# A helical minibinder against a Verrucomicrobiota nucleotidyltransferase

The starting design was an 81-residue minibinder that laid two helices and their connecting loop against a nucleotidyltransferase from Verrucomicrobiota.

Target sequence: MKNKHTILQIIRGIEPEIRDFGVANLWMFGSAARDETIIHDVDFLVEFVDRPSFMAFMNLKFFLEEKIGMPVDLFTKQSCPDRFMRRIKSDLLHVA

Starting binder: NSMSDEEIRREIRRLLEILQAKFEAIAEIFFDYSATAKAIKALVGDEDEELDEIEEPILRLRNRIFDAGYRIIQELEKLLQ

Structure prediction before any mutation:
């Protein structure tokens, strides 16, 4: 199990690879972003340069899981409802 | 009816491409749904909390469907090794 600081260091080290998936921006939110004592999974909000294919979306999700070593839940900025965005807004941490 | 190993691999590859195309179509549907829902809320306002409560579980369900689809594709690809 990793904490917020360790997760951020991992993401910093793989930023070029993240860009290669067509990512314009990546934010972390939820328990990992709040640095809770127990973090079981890591939530990301992603903005792609262009609308992703299914494989592009899933390849990024599993790439992040592989590098972080924790389950990842991935959400696109385009497909999130406004209430969902407002609820996570205070948690959003721009990580790439 | 006994197929050769090469014929079996070729058929698995064909079915894999079809399955991948179907999950691409499913993903398109989910992305289009989300864009439509956002457009409706922009027209009518976003104070309907029941719609919001339904939409978040739909996103979580989408992720579970995507996980299953990707895993099936990965397992089929192992058969081509």
């Amino acid at each position: 199990m990793k904490n917020k600081h360790t997760i951020l260091q991992i993401i910093r080290g793989i930023e070029p690879e993240i860009r290669d998936f067509g990512v314009a921006n990546l934010w972390m939110f939820g328990s990992a972003a709040r640095d809770e004592t127990i973090i079981h999974d890591v939530d990301f909000l992603v903005e792609f340069v262009d609308r992703p294919s299914f494989m592009a979306f899933m390849n990024l999700k599993f790439f992040l899981e592989e590098k972080i070593g924790m389950p990842v839940d991935l959400f696109t900025k385009q497909s999130c409802p406004d209430r969902f965005m407002r609820r996570i807004k205070s948690d959003l941490l721009h990580v790439a | 009816n006994s197929m050769s190993d090469e014929e079996i691999r070729r058929e698995i590859r064909r079915l894999l491409e079809i399955l991948q195309a179907k999950f691409e179509a499913i993903a398109e549907i989910f992305f289009d749904y989300s864009a439509t829902a956002k457009a409706i809320k922009a027209l009518v306002g976003d104070e309907d909390e029941e719609l919001d409560e339904i939409e978040e579980p739909i996103l979580r369900l989408r992720n579970r469907i995507f996980d299953a689809g990707y895993r099936i594709i990965q397992e089929l690809e192992k058969l081509l090794q």

Binder Phe23, Phe66 and Tyr70 covered a hydrophobic patch around target Phe54, Met55 and Met58. The first helix also reached target Arg51 and Ser79, the second crossed the strand bearing target Asp73, and the loop lay near target Pro81 and Arg83. Each candidate was compared with the baseline, the best design up to that point. All structures and binding effects here were computed, and only experiments could confirm them.

1. The first candidate combined F23I, N63L and F66M. Both binder phenylalanines had touched target Phe54, while binder Asn63 hydrogen-bonded to the backbone of target Leu74. The candidate came out behind in the prediction. It could not be placed reliably on the target, so contacts offered no explanation.

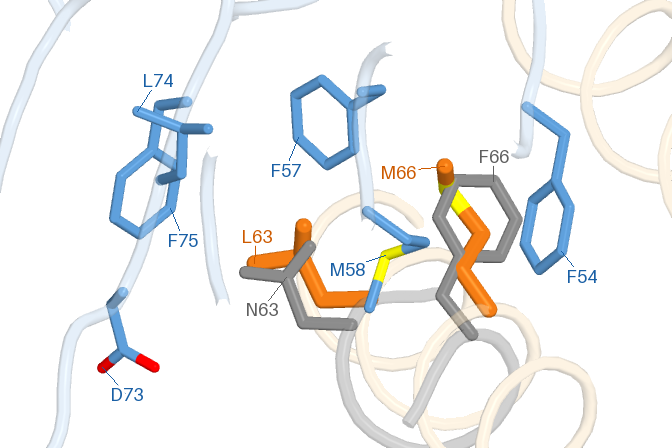
F66M and N63L, with old side chains in gray and new ones in orange, near target Phe54, Met58 and Leu74 in blue. In every panel, a dashed line is a polar contact in that particular model; only those that persist from model to model count as bonds in the text.

2. Y70I replaced a tyrosine that lay against target Met55, Met58 and Phe62 and hydrogen-bonded to target Asn59. This substitution was expected to hurt. The binder's position became uncertain, although isoleucine plausibly lacked the reach and hydroxyl group this site favored.

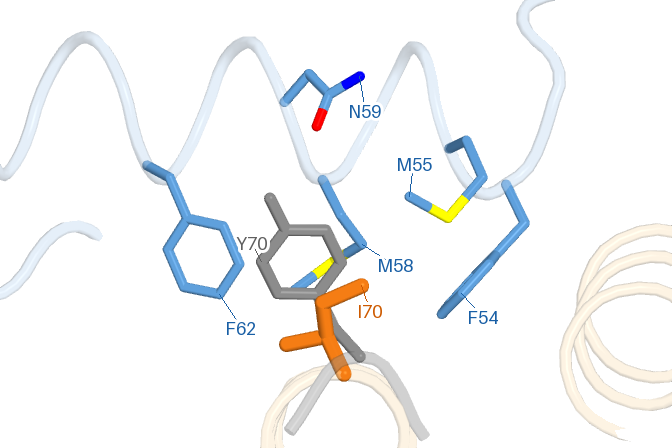
Y70I beside target Met55, Met58, Asn59 and Phe62.

3. D52Q and N63Y changed the binder residues touching target Arg83 and the Leu74 backbone, respectively. In the prediction, the pair came out behind. No dependable arrangement emerged, leaving the cause unresolved.

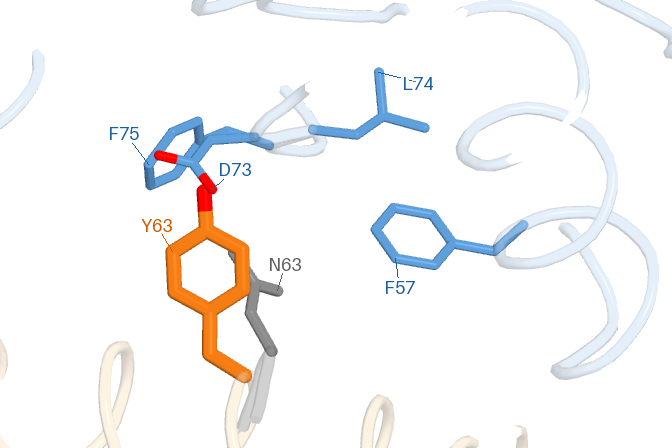
N63Y near target Asp73, Leu74 and Phe75.

4. A27F enlarged a first-helix alanine that had touched only target Phe54. It came out far ahead in the prediction and became the baseline. The new ring met target Pro52, Ser53, Phe54 and Phe57, probably filling space that a methyl group left open. That apparently outweighed lost contacts between binder Arg62 and target Leu74, and between binder Phe66 and target Phe57.

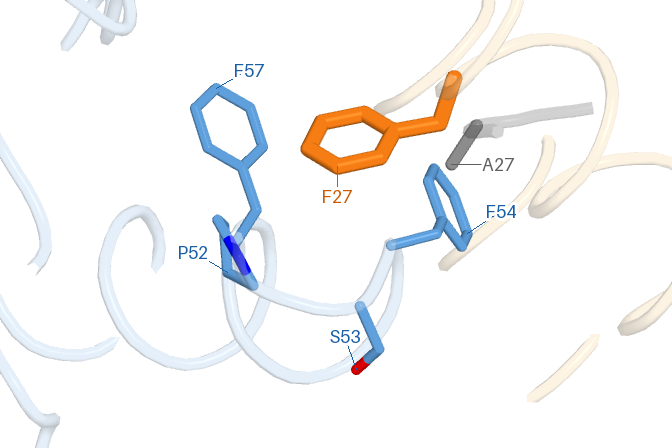
A27F with target Pro52, Ser53, Phe54 and Phe57.

5. E28Q, F31E and N63D came next. Binder Glu28 had formed a salt bridge with target Arg51, binder Phe31 touched target Arg51, Gln78 and Ser79, and binder Asn63 now hydrogen-bonded to target Asp73 and Leu74. Together they were expected to hurt. Binder Gln28 hydrogen-bonded to target Arg51, and binder Glu31 to target Thr76 and Gln78. Binder Asp63, however, sat near target Asp73, suggesting repulsion between negative charges.

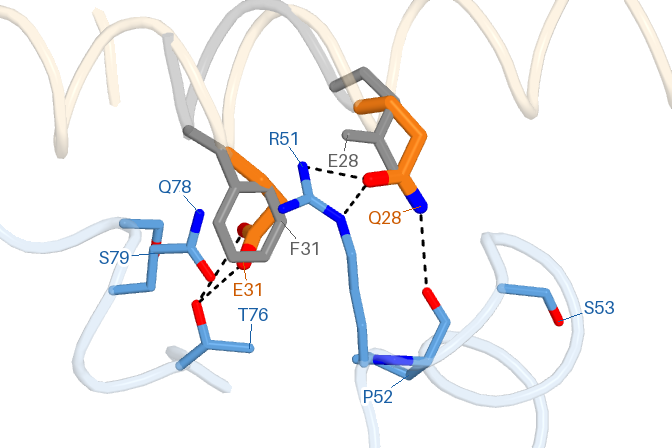
F31E and E28Q near target Arg51, Thr76 and Gln78.

6. E24K, R64Q and F66L altered a glutamate bonded to the backbone of target Phe54 and Met55, an arginine paired with target Asp73, and a ring against target Phe54 and Met58. This candidate fell behind in the prediction. Binder Leu66 kept the ring's partners, but Lys24 only grazed the target and Gln64 had no lasting contact, so lost polar interactions may have contributed.

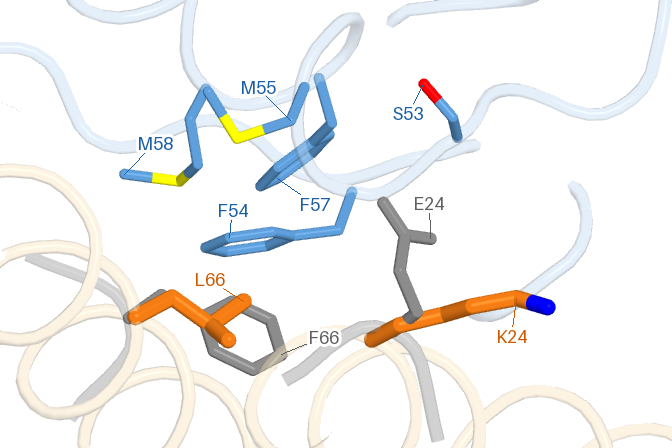
F66L and E24K around target Phe54, Met55 and Met58.

7. F66M alone replaced that same ring beside target Phe54 and Met58. The substitution was expected to hurt. Methionine reached both residues, which suggested that a flat, rigid ring suited the patch better than a flexible chain.

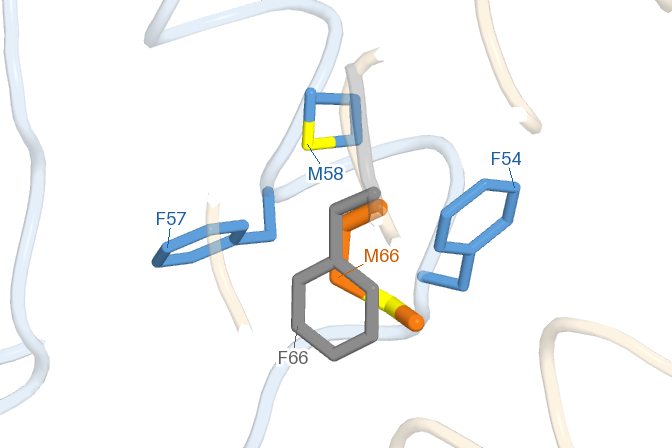
F66M beside target Phe54, Phe57 and Met58.

8. F31I changed the ring touching target Arg51, Gln78 and Ser79, while E53H changed a loop residue without a steady partner. The pair came out behind in the prediction. Binder Ile31 met target Phe57, Phe75 and Ser79, and binder His53 remained unengaged. These contacts did not explain the setback.

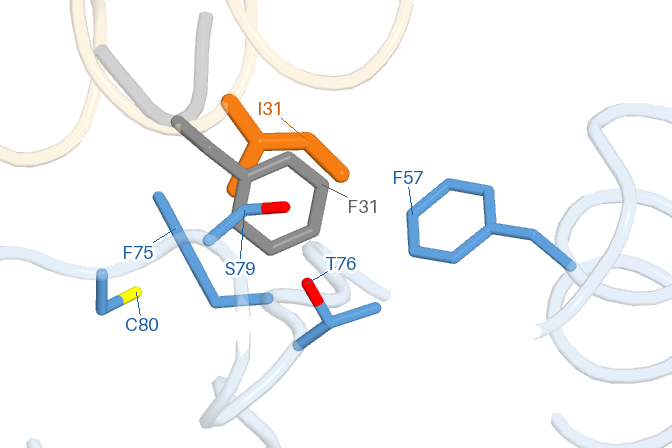
F31I near target Phe57, Phe75 and Ser79, with the old binder laid onto the new pose.

9. E24Q neutralized the glutamate bonded to the backbone of target Phe54 and Met55, and E53D shortened the unengaged loop residue. They were expected to help, and both entered the baseline. Binder Gln24 retained contact with target Ser53 and the Phe54 backbone, binder Asp53 found no steady partner, and binder Glu28 lost its salt bridge to target Arg51. The contacts left the gain unexplained.

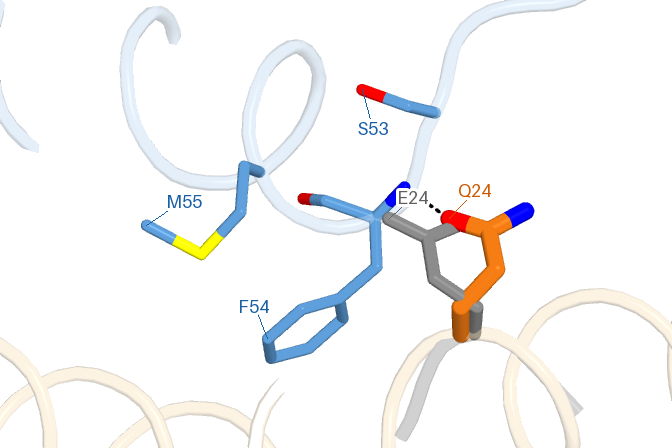
E24Q alongside target Ser53, Phe54 and Met55.

10. F23M, F31E and F66Y replaced three binder rings. Those at positions 23 and 66 had rested on the target's Phe54 patch, and the other on target Arg51, Thr76, Gln78 and Ser79. The candidate came out ahead in the prediction, and all three substitutions were carried forward. Binder Met23 still touched target Phe54, binder Tyr66 added target Phe57, and binder Glu31 hydrogen-bonded to target Thr76 and, through its own backbone, to target Gln78. Broader packing and polar bonding may both have contributed, but F31E had also appeared in candidate 5, and no substitution was isolated.

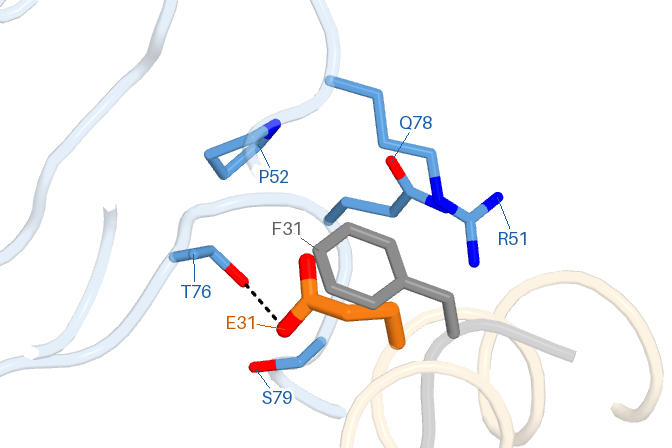
F31E among target Arg51, Thr76, Gln78 and Ser79.

11. E55F replaced a loop glutamate that now formed a salt bridge with target Arg83. It was expected to hurt. The ring settled against target Pro81, binder Asp53 took over the salt bridge, and binder Asn63 lost its bond to target Leu74. Nonpolar packing apparently could not compensate for the original polar arrangement.

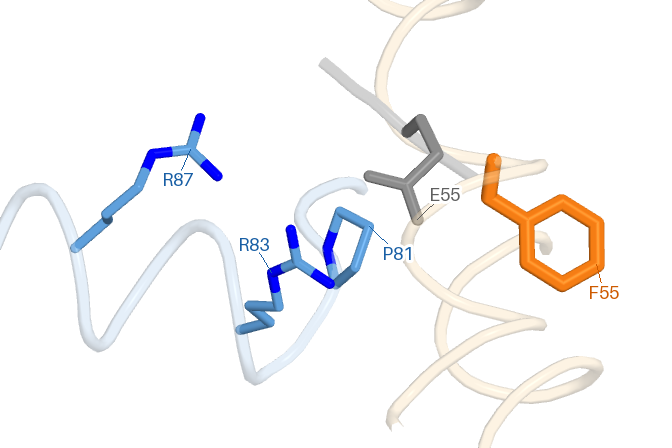
E55F near target Pro81, Arg83 and Arg87.

12. E55Q and Y66L changed the same partner of target Arg83 and the tyrosine against target Phe54, Phe57 and Met58. The prediction put this candidate far behind. Binder Gln55 touched target Pro81 without a salt bridge, while binder Leu66 kept the tyrosine's neighbors. Losing both charge and aromatic shape was a plausible cause.

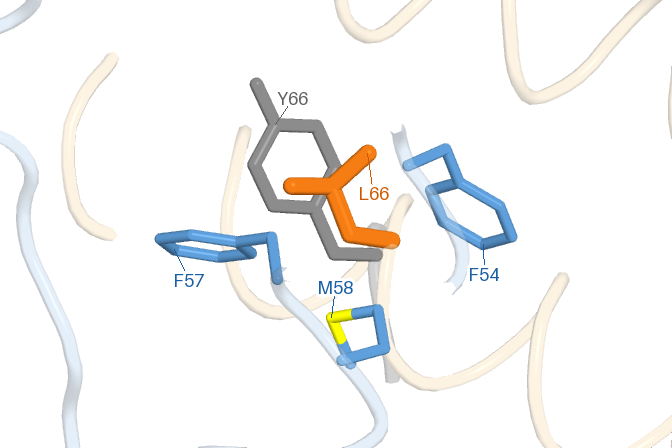
Y66L with target Phe54, Phe57 and Met58.

13. Y33F, K38G and K41L all lay in the binder's first helix. Of the old residues, only Lys38 had engaged the target steadily, forming a salt bridge with target Asp82. The set was expected to hurt greatly. Binder Gly38 just brushed target Pro81, binder Leu41 met target Arg83, and binder Phe33 stayed unengaged. The lost bridge and glycine's tendency to destabilize helices were possible reasons.

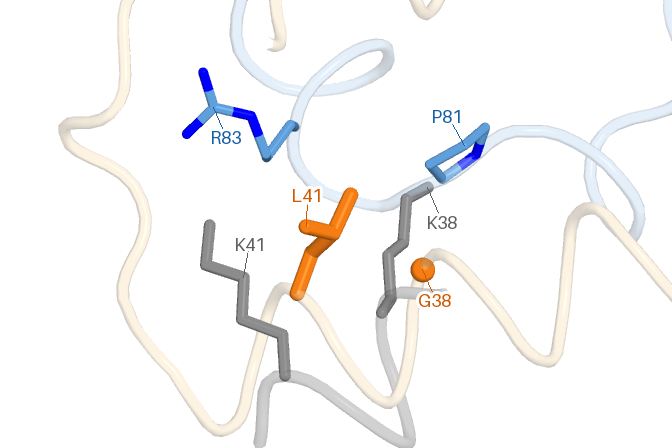
K38G and K41L near target Pro81 and Arg83, with the old binder overlaid on the new pose.

14. I12V and E75K, at positions without lasting target contacts, accompanied E55F, which again replaced the glutamate paired with target Arg83. This combination came out behind in the prediction. Binder Val12 and Lys75 remained unengaged, and binder Phe55 scarcely reached target Pro81. As in candidate 11, losing the glutamate probably mattered.

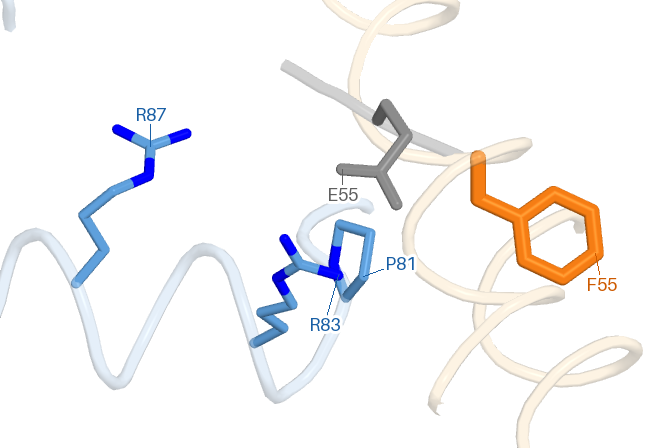
E55F beside target Pro81, Arg83 and Arg87.

15. Q24E, D32P and E55M changed a glutamine bonded to the backbone of target Phe54 and the acids paired with target Arg51 and Arg83. They were expected to hurt substantially. The binder shifted, its Glu24 keeping the backbone bond, its Pro32 touching target Ser79, and its Met55 finding no steady partner. Both lost salt bridges may have contributed, as may helix distortion by proline.

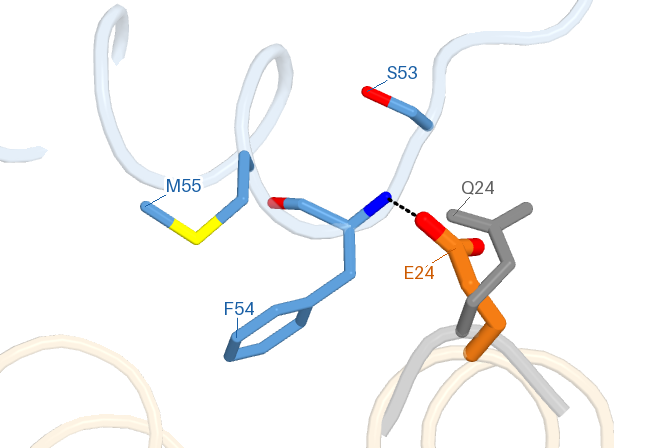
Q24E near target Ser53, Phe54 and Met55.

16. S34N replaced a first-helix serine resting against target Ser79. It came out about level in the prediction, so the baseline kept serine. Asparagine hydrogen-bonded to the backbone of target Cys80 and touched target Pro81, perhaps exchanging one modest interaction for others of similar worth.

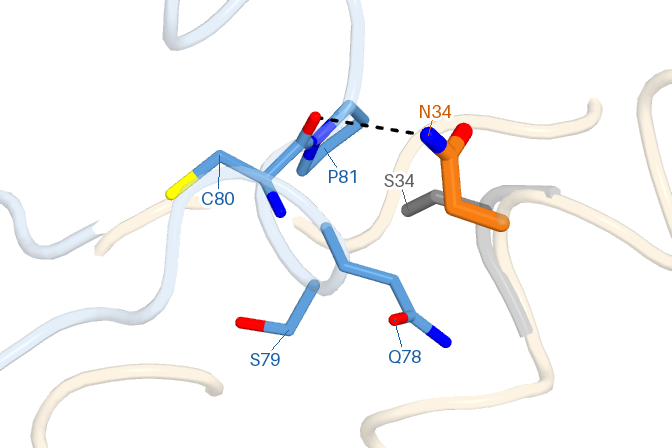
S34N beside target Ser79, Cys80 and Pro81.

17. E31N, S34I and N63Y altered the binder's respective contacts with target Thr76 and Gln78, with Ser79, and with Asp73 and Leu74. This candidate came out far behind in the prediction. Binder Ile34 touched target Ser79, which binder Asn31 only skimmed, and binder Tyr63 leaned on target Phe75. The hydrogen bonds lost at binder positions 31 and 63 were a likely cost.

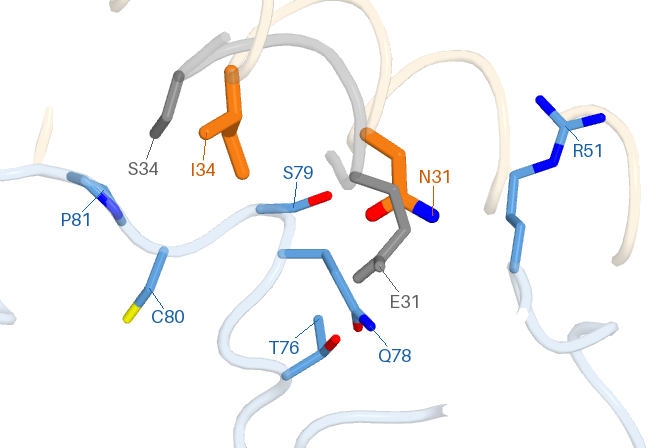
S34I and E31N near target Thr76, Gln78 and Ser79.

The best design overall was candidate 10, carrying F23M, E24Q, A27F, F31E, E53D and F66Y. It came out far ahead of the start in the prediction, with a confidently modelled interface.

Final binder: NSMSDEEIRREIRRLLEILQAKMQAIFEIFEDYSATAKAIKALVGDEDEELDDIEEPILRLRNRIYDAGYRIIQELEKLLQ

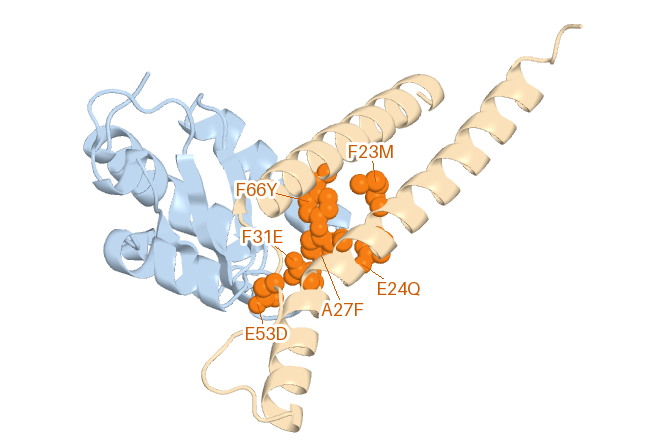
The whole final complex, with the target in pale blue, the binder in pale orange and side chains that differ from the start as orange spheres.

Against this target, the predictions favored aromatic coverage of the hydrophobic patch around its Phe54. Binder Phe27 gave the clearest gain, and single substitutions also supported a ring at position 66 and tyrosine at 70. Binder Met23, Gln24, Glu31, Asp53 and Tyr66 arrived in groups, so their individual value remained uncertain.

Around that core, the predictions favored complementary polar groups, most directly binder Glu55 opposite target Arg83. Combined substitutions gave weaker support for binder Asn63 beside target Asp73 and Leu74, binder Lys38 opposite target Asp82, and binder Asp32 opposite target Arg51. They disfavored candidates that traded the binder's rings at 66 or 70 for nonaromatic chains, removed those polar partners, placed an acid beside target Asp73, or put glycine or proline into the first helix.